# Designing a nanobody against an archaeal lipoate–protein ligase

The target is a lipoate–protein ligase, or possibly one domain of it, from a Candidatus Bathyarchaeota archaeon. The site is a mostly helical surface that mixes charged and hydrophobic side chains, and the binder is a 113-residue nanobody.

Target sequence: MERSADYKASGGKLVRIRLTEEAGHIRSVRITGDFFLIPEESVGKLEKMLEDTPLREQEIRLLVNRFYSATQAQGAGVTPDDFVKALLATREV

Starting nanobody: QVQLQESGGGLVQPGGSLRLSCAASGTTVGETAMGWYRQAPGKERELVASIDPGANLIYAESVEGRFTISRDNVKNTLYLQMNSLKPEDTAMYYCRDLFTASWGQGTQVTVSS

Structure prediction before any mutation:
């Protein structure tokens, strides 16, 4: 099943999610938008970390927090909570 | 190619302890984010604990204070020490390299009286 969301972050930036889901788990995800992460390549690590993860708030929040601590990523115009909310928004039609 | 092999699962009584091991090759456990996941019958797979290169630890609320994740960078092995086990800890436990999305085959932990 394909799901998507365009989420407006608290800083006004767009976070766009496109994912495929199978049996309640993320199979693949692409995260795009006009936000900036430093380092830029870290978005790909977040995408990889989310594979095979239940599309559920507690699990998503743990992984996003792990992503930030593991990569030392810093976002401009986007917060960890913005990514969590953007991912969860894909569950709403 | 990343290969992960879990061991140490088994049958244990409530209140008991187990130590899980995950032998890794094709990745360096100290240079990536590593995690333990579990999946109980009829439930979704969930993150239990993770450790990053800087040795920052994250635990699921349900296991905090009872489980300890650690690693041995010389043996390239990830560990999960599970104490005060409860029946609700019964699940297949998986080791994962979070940056490559690689999984082990799993080891079964069963907690029953």
């Amino acid at each position: 099943m394909e799901r998507s969301a365009d989420y407006k972050a608290s800083g006004g930036k767009l976070v766009r999610i496109r994912l495929t889901e199978e049996a309640g788990h993320i199979r693949s995800v692409r995260i795009t938008g006009d936000f900036f992460l430093i380092p830029e390549e870290s978005v790909g690590k977040l995408e990889k970390m989310l594979e095979d993860t239940p599309l559920r708030e507690q699990e998503i929040r743990l992984l996003v927090n792990r992503f930030y601590s593991a990569t030392q990523a810093q976002g401009a115009g986007v917060t960890p909570d913005d990514f969590v909310k953007a991912l969860l928004a894909t569950r709403e039609v | 190619q990343v290969q992960l092999q879990e061991s140490g699962g088994g049958l244990v009584q409530p209140g008991g302890s187990l130590r899980l091991s995950c032998a890794a090759s094709g990745t360096t456990v100290g240079e990536t984010a590593m995690g333990w996941y579990r999946q109980a019958p009829g439930k979704e797979r969930e993150l239990v604990a993770s450790i990053d290169p800087g040795a920052n630890l994250i635990y699921a609320e349900s296991v905090e204070g009872r489980f300890t994740i650690s690693r041995d960078n010389v043996k390239n092995t990830l560990y999960l020490q599970m104490n005060s086990l409860k029946p609700e800890d019964t699940a297949m436990y998986y080791c994962r390299d979070l940056f490559t999305a690689s999984w082990g085959q799993g080891t079964q932990v069963t907690v029953s009286s």

Residues are numbered sequentially along each chain, without an antibody numbering scheme. All structures and effects on binding are computed, and none has been tested experimentally.

In the starting design, which is the first lead, CDR2 faces target Arg66 and Ala70, while CDR3 lies against target Lys45, Lys48, Met49 and Glu51. The framework adds a salt bridge from binder Glu44 to target Arg56 and a hydrogen bond from binder Trp103 to target Asp52. Each mutant is made from the current lead and compared with it.

## 1. A101E

Binder Ala101, in CDR3, rests against target Lys48 and Glu51. Bearing the A101E substitution, the binder is predicted to bind less strongly, and the mutation is dropped. No reliable pose emerges. Glutamate could in principle pair with the lysine, but it probably crowds the spot or is repelled by target Glu51.

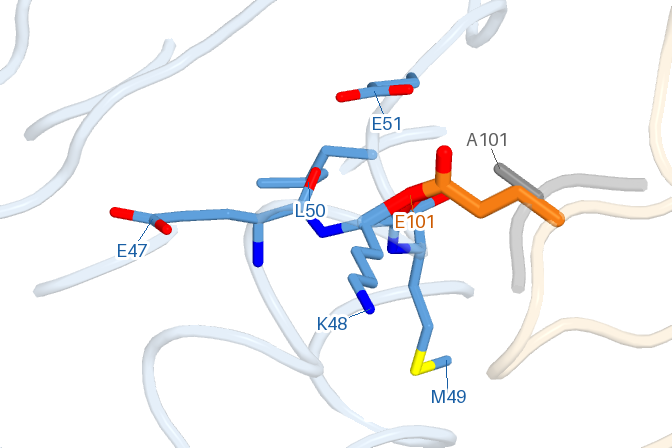
A101E beside target Glu47, Lys48, Met49, Leu50 and Glu51, with the old side chain gray, the new one orange and target residues blue. The close-ups each come from a single predicted structure, whose polar contacts are dashed; the text counts only contacts that most of the models share.

## 2. L57P

Binder Leu57, in CDR2, only grazes target Arg66. Incorporating L57P is expected to boost affinity greatly, and this mutant becomes the current lead.

Proline makes just as little contact, so the gains appear elsewhere: binder Leu47 packs against target Leu63, and binder Arg96 forms a salt bridge with target Asp52. Because its ring restricts the backbone, proline may hold CDR2 in a shape that seats the whole nanobody better.

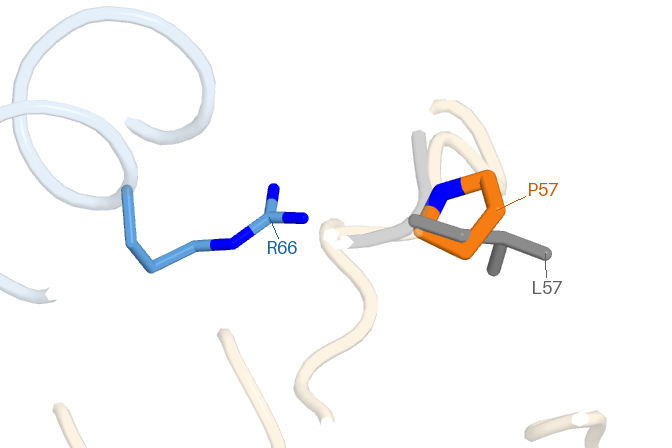
L57P and target Arg66.

## 3. N56D

Binder Asn56, in CDR2, makes a backbone hydrogen bond to target Arg66. Swap in N56D and the model yields a weaker binder, so asparagine stays.

The hydrogen bond survives, but both contacts gained with Pro57 disappear, as does the packing of binder Ile58 on target Asn65. The added charge may shift the loop without finding a partner.

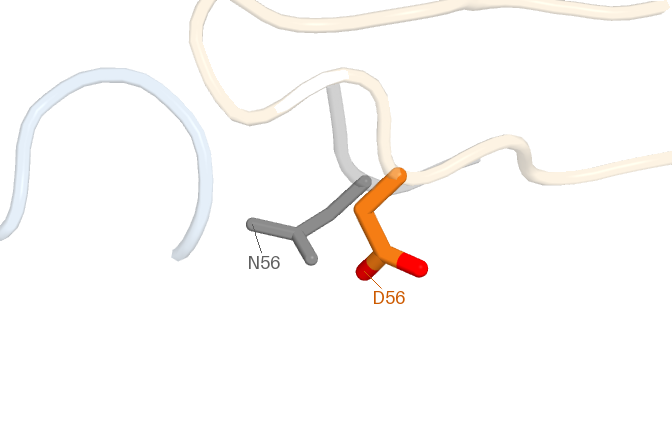
N56D, with no target residue close enough to be drawn.

## 4. F99S

Binder Phe99, in CDR3, nestles among target Lys45, Met49, Ala70 and Thr71. Bearing F99S, the binder is predicted to bind far less strongly, and the mutation is rejected. The mutant has no dependable pose. A small, polar serine presumably cannot cover the nonpolar surface that the ring buries between the target's helices.

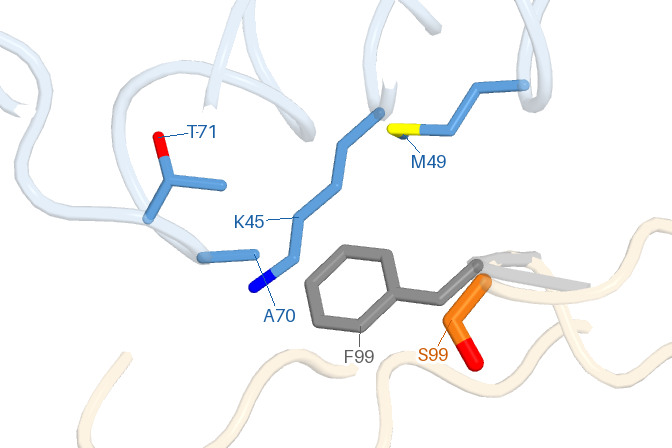
F99S laid onto the earlier design's pose, with target Lys45, Met49, Ala70 and Thr71.

## 5. G30S

Binder Gly30, in CDR1, has no persistent contact with the target. Incorporating G30S is expected to leave affinity about the same, and the current lead keeps glycine. Serine makes no lasting contact either, which suggests that this position lies outside the working interface.

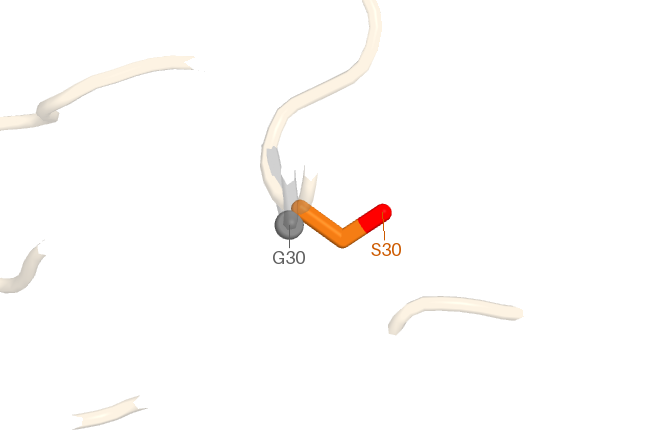
G30S, with no target residue near enough to appear.

## 6. D52F

Binder Asp52, in CDR2, packs against target Arg66 and Ala70 and forms a salt bridge with that arginine. Swap in D52F and the prediction is a much weaker binder, so aspartate stays. No convincing pose is found. The mutation removes the charge pair and probably forces too large a ring against the helix.

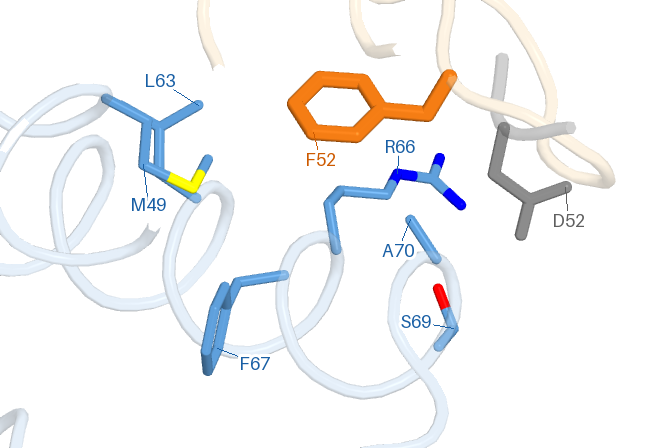
D52F among target Met49, Leu63, Arg66, Phe67, Ser69 and Ala70.

## 7. A101V

In the current lead, binder Ala101 packs against target Lys48. Bearing A101V, the binder is predicted to bind far less strongly, and alanine is kept.

Valine only brushes target Lys48 and Glu51. Binder Arg96 gains a hydrogen bond to the backbone of target Lys48 but loses its salt bridge, and binder Ile58 leaves target Asn65. Together with the glutamate result, this suggests that CDR3 needs a small residue here to sit close.

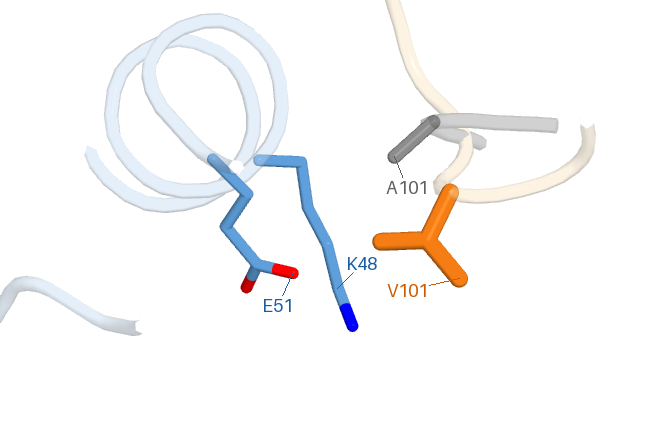
A101V beside target Lys48 and Glu51.

## 8. P53S

Binder Pro53, in CDR2, lies against target Ala70. Incorporating P53S is not expected to alter affinity appreciably, and the current lead stands.

Serine has no stable contact, and the Ile58–Asn65 packing and Arg96–Asp52 salt bridge between binder and target are also lost. Those losses accompanied weaker predictions in other mutants, so they are unlikely to explain an outcome by themselves.

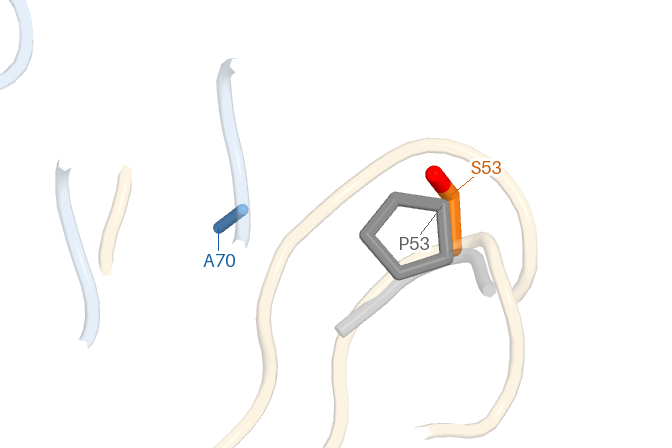
P53S and target Ala70.

## 9. N56R

Binder Asn56 meets target Arg66 through a backbone hydrogen bond. Swap in N56R and the binder ends up weaker in the model, so the mutation is discarded.

Arginine keeps that bond and adds one to the backbone of target Ser69, while binder Leu98 now touches target Arg66. However, the same contacts vanish as with N56D, including binder Leu47 on target Leu63. Either charge seems to disturb the seating, and a new hydrogen bond does not compensate.

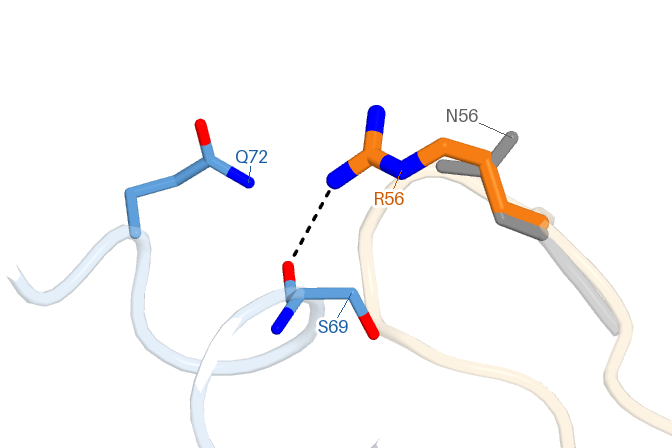
N56R near target Ser69 and Gln72.

## 10. D52T

Binder Asp52 pairs with target Arg66 and sits against target Ala70. Bearing D52T, the binder is predicted to bind much less strongly, and the current lead is unchanged.

No reliable pose results. Threonine is close to aspartate in size, so bulk is an unlikely cause. More plausibly, this design misses its only salt bridge to target Arg66, and a hydroxyl is a poor replacement.

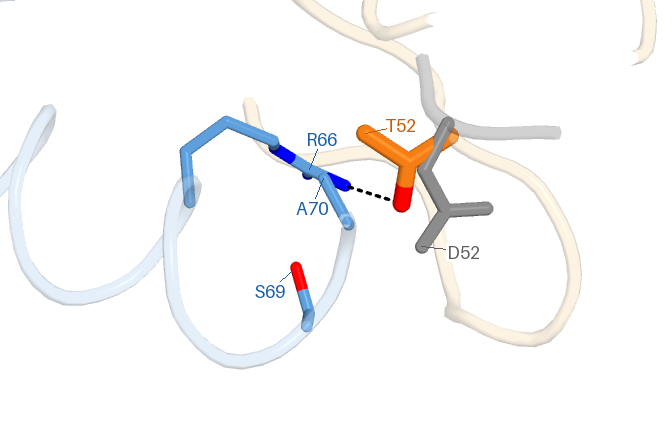
D52T with target Arg66, Ser69 and Ala70.

## 11. F99D

The ring of binder Phe99 contacts target Lys45, Met49, Ala70 and Thr71. Incorporating F99D is expected to reduce affinity sharply, so phenylalanine stays. The model finds no trustworthy pose. Despite the nearby lysine, aspartate probably pays heavily for shedding water on this largely nonpolar patch.

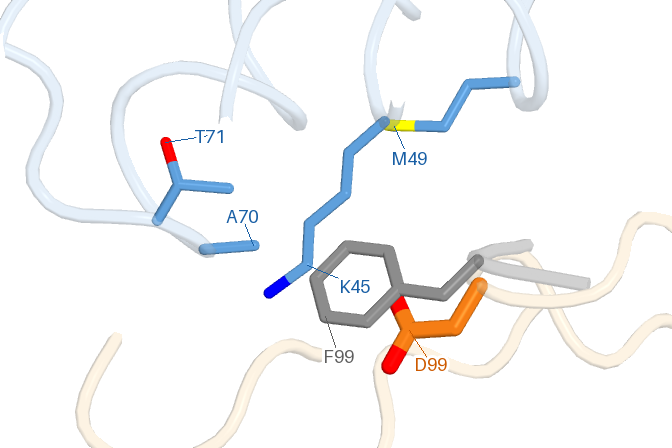
F99D placed on the earlier design's pose, among target Lys45, Met49, Ala70 and Thr71.

## 12. F99E

Binder Phe99 spans the patch from target Lys45 and Met49 to Ala70 and Thr71. Swap in F99E and the computed result is a far weaker binder, which is not carried forward.

Glutamate skims target Lys45, Lys48 and Ala70, with no packing on Met49 and no salt bridge. Its extra reach apparently cannot replace a broad hydrophobic face.

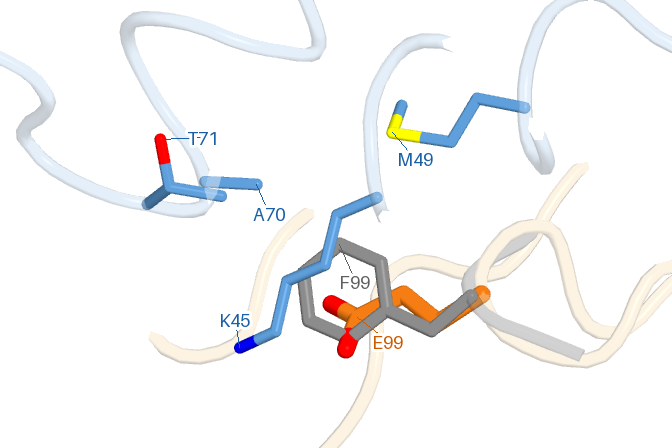
F99E with target Lys45, Met49, Ala70 and Thr71.

## 13. N56H

Binder Asn56 contributes its backbone hydrogen bond to target Arg66. Bearing N56H, the binder is predicted to bind with roughly unchanged strength, and asparagine is retained.

Histidine preserves the bond and the surrounding contacts. Every residue tried here makes this bond, so the difference may be that histidine, like asparagine, is polar and mostly uncharged.

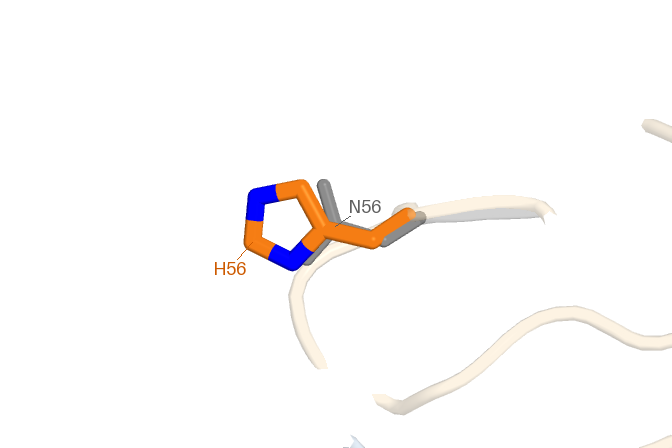
N56H, with no target residue within drawing range.

## 14. S50W

Binder Ser50, in CDR2, packs against target Arg66 and hydrogen-bonds to it, partly through the backbone. Incorporating S50W is expected to reduce affinity, and the mutation is set aside.

Tryptophan packs on target Leu63 and Arg66 but gives up the hydrogen bonds. In the framework, binder Glu44 leaves target Pro54, and binder Leu47 loses its backbone hydrogen bond to target Glu59. Binder Glu46 also moves away from the like charge of Glu59. The added packing probably fails to repay the lost polar contact with the arginine.

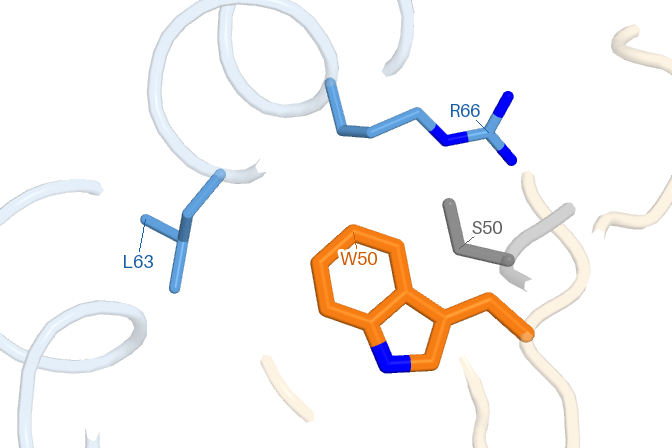
S50W against target Leu63 and Arg66.

## 15. P57I

Binder Pro57 makes only glancing contact with target Arg66. Swap in P57I and the binder is predicted to end up far weaker, so proline stays.

Isoleucine touches the arginine just as lightly, but binder Leu47, Ser50 and Ile58 lose their packing on target Leu63, Arg66 and Asn65, respectively. With leucine and isoleucine both well behind proline, backbone shape is the likeliest explanation.

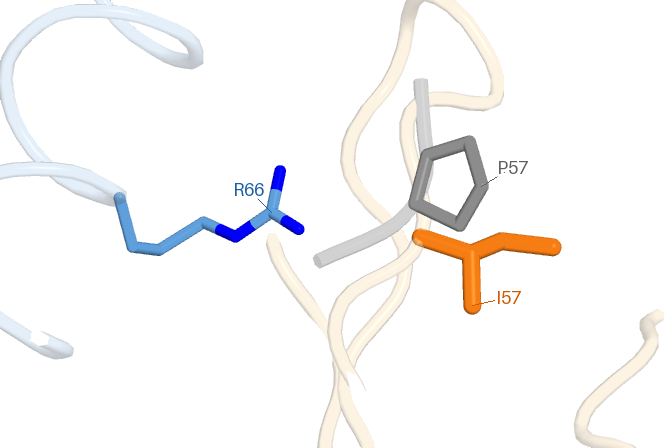
P57I and target Arg66.

## 16. S50D

Binder Ser50 holds target Arg66 through hydrogen bonds and packing. Bearing S50D, the binder is predicted to bind more strongly, and this mutant becomes the current lead.

Aspartate keeps the packing and trades the hydrogen bonds for a salt bridge, while binder Arg96 gains a hydrogen bond to the backbone of target Lys48. The framework loses the same contacts as with S50W, so the opposite outcomes probably reflect how well each side chain complements the arginine.

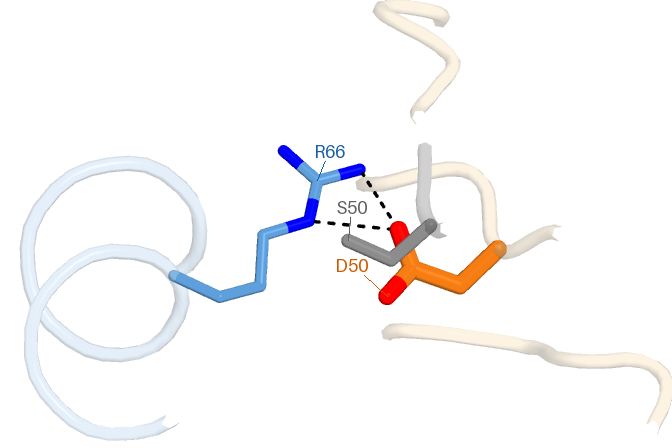
S50D and target Arg66.

## 17. D52V

Binder Asp52 packs on target Arg66 and Ala70, and now shares the arginine's charge with binder Asp50. Incorporating D52V is expected to boost affinity, and the mutation is kept.

Valine packs against target Arg66, Ser69 and Ala70. Binder Ile58 gains contact with target Leu62, and binder Leu98 forms a backbone-to-backbone hydrogen bond with target Met49.

With Asp50 supplying the salt bridge, position 52 may be free to take a compact nonpolar residue. Phenylalanine and threonine were tried only alongside Ser50, and valine only alongside Asp50, so the effects of side chain and background cannot be separated.

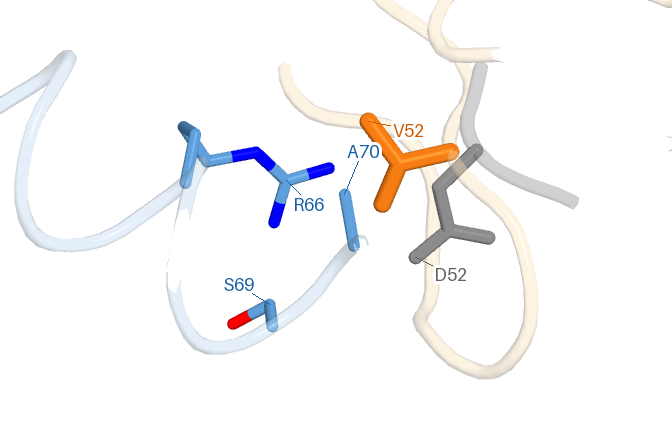
D52V against target Arg66, Ser69 and Ala70.

## The final design

The best design overall carries L57P, S50D and D52V. It is predicted to bind far more strongly than the starting nanobody, with a confidently modeled interface.

Final nanobody: QVQLQESGGGLVQPGGSLRLSCAASGTTVGETAMGWYRQAPGKERELVADIVPGANPIYAESVEGRFTISRDNVKNTLYLQMNSLKPEDTAMYYCRDLFTASWGQGTQVTVSS

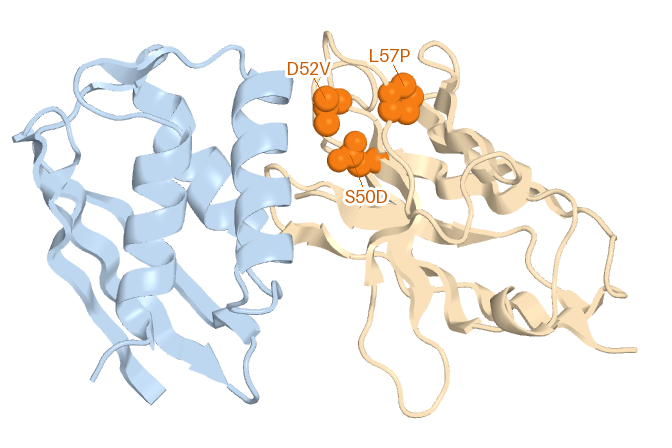
The whole final complex, with the target pale blue, the binder pale orange and side chains that differ from the start as orange spheres.

## What this target wants from a binder

The predictions favor an interface built on target Arg66 and the patch around target Met49 and Ala70. For the arginine, they favor an acidic partner, best supplied by binder Asp50, with a compact valine beside it at 52. For the patch, they favor the large hydrophobic ring of binder Phe99, although no other hydrophobic residue was tried there.

Around these anchors, the models prefer proline at binder position 57, apparently for loop shape, a neutral polar residue at 56 and a small alanine at 101. Binder Glu44, Ile58, Arg96, Leu98 and Trp103 provide supporting contacts but were never varied. Binder positions 30 and 53 tolerate serine.

The predictions argue against small polar or acidic residues at 99, larger side chains at 101, charge at 56 and bulky rings at 50 or 52. They also caution against removing the acid at 52 before another is in place to meet target Arg66.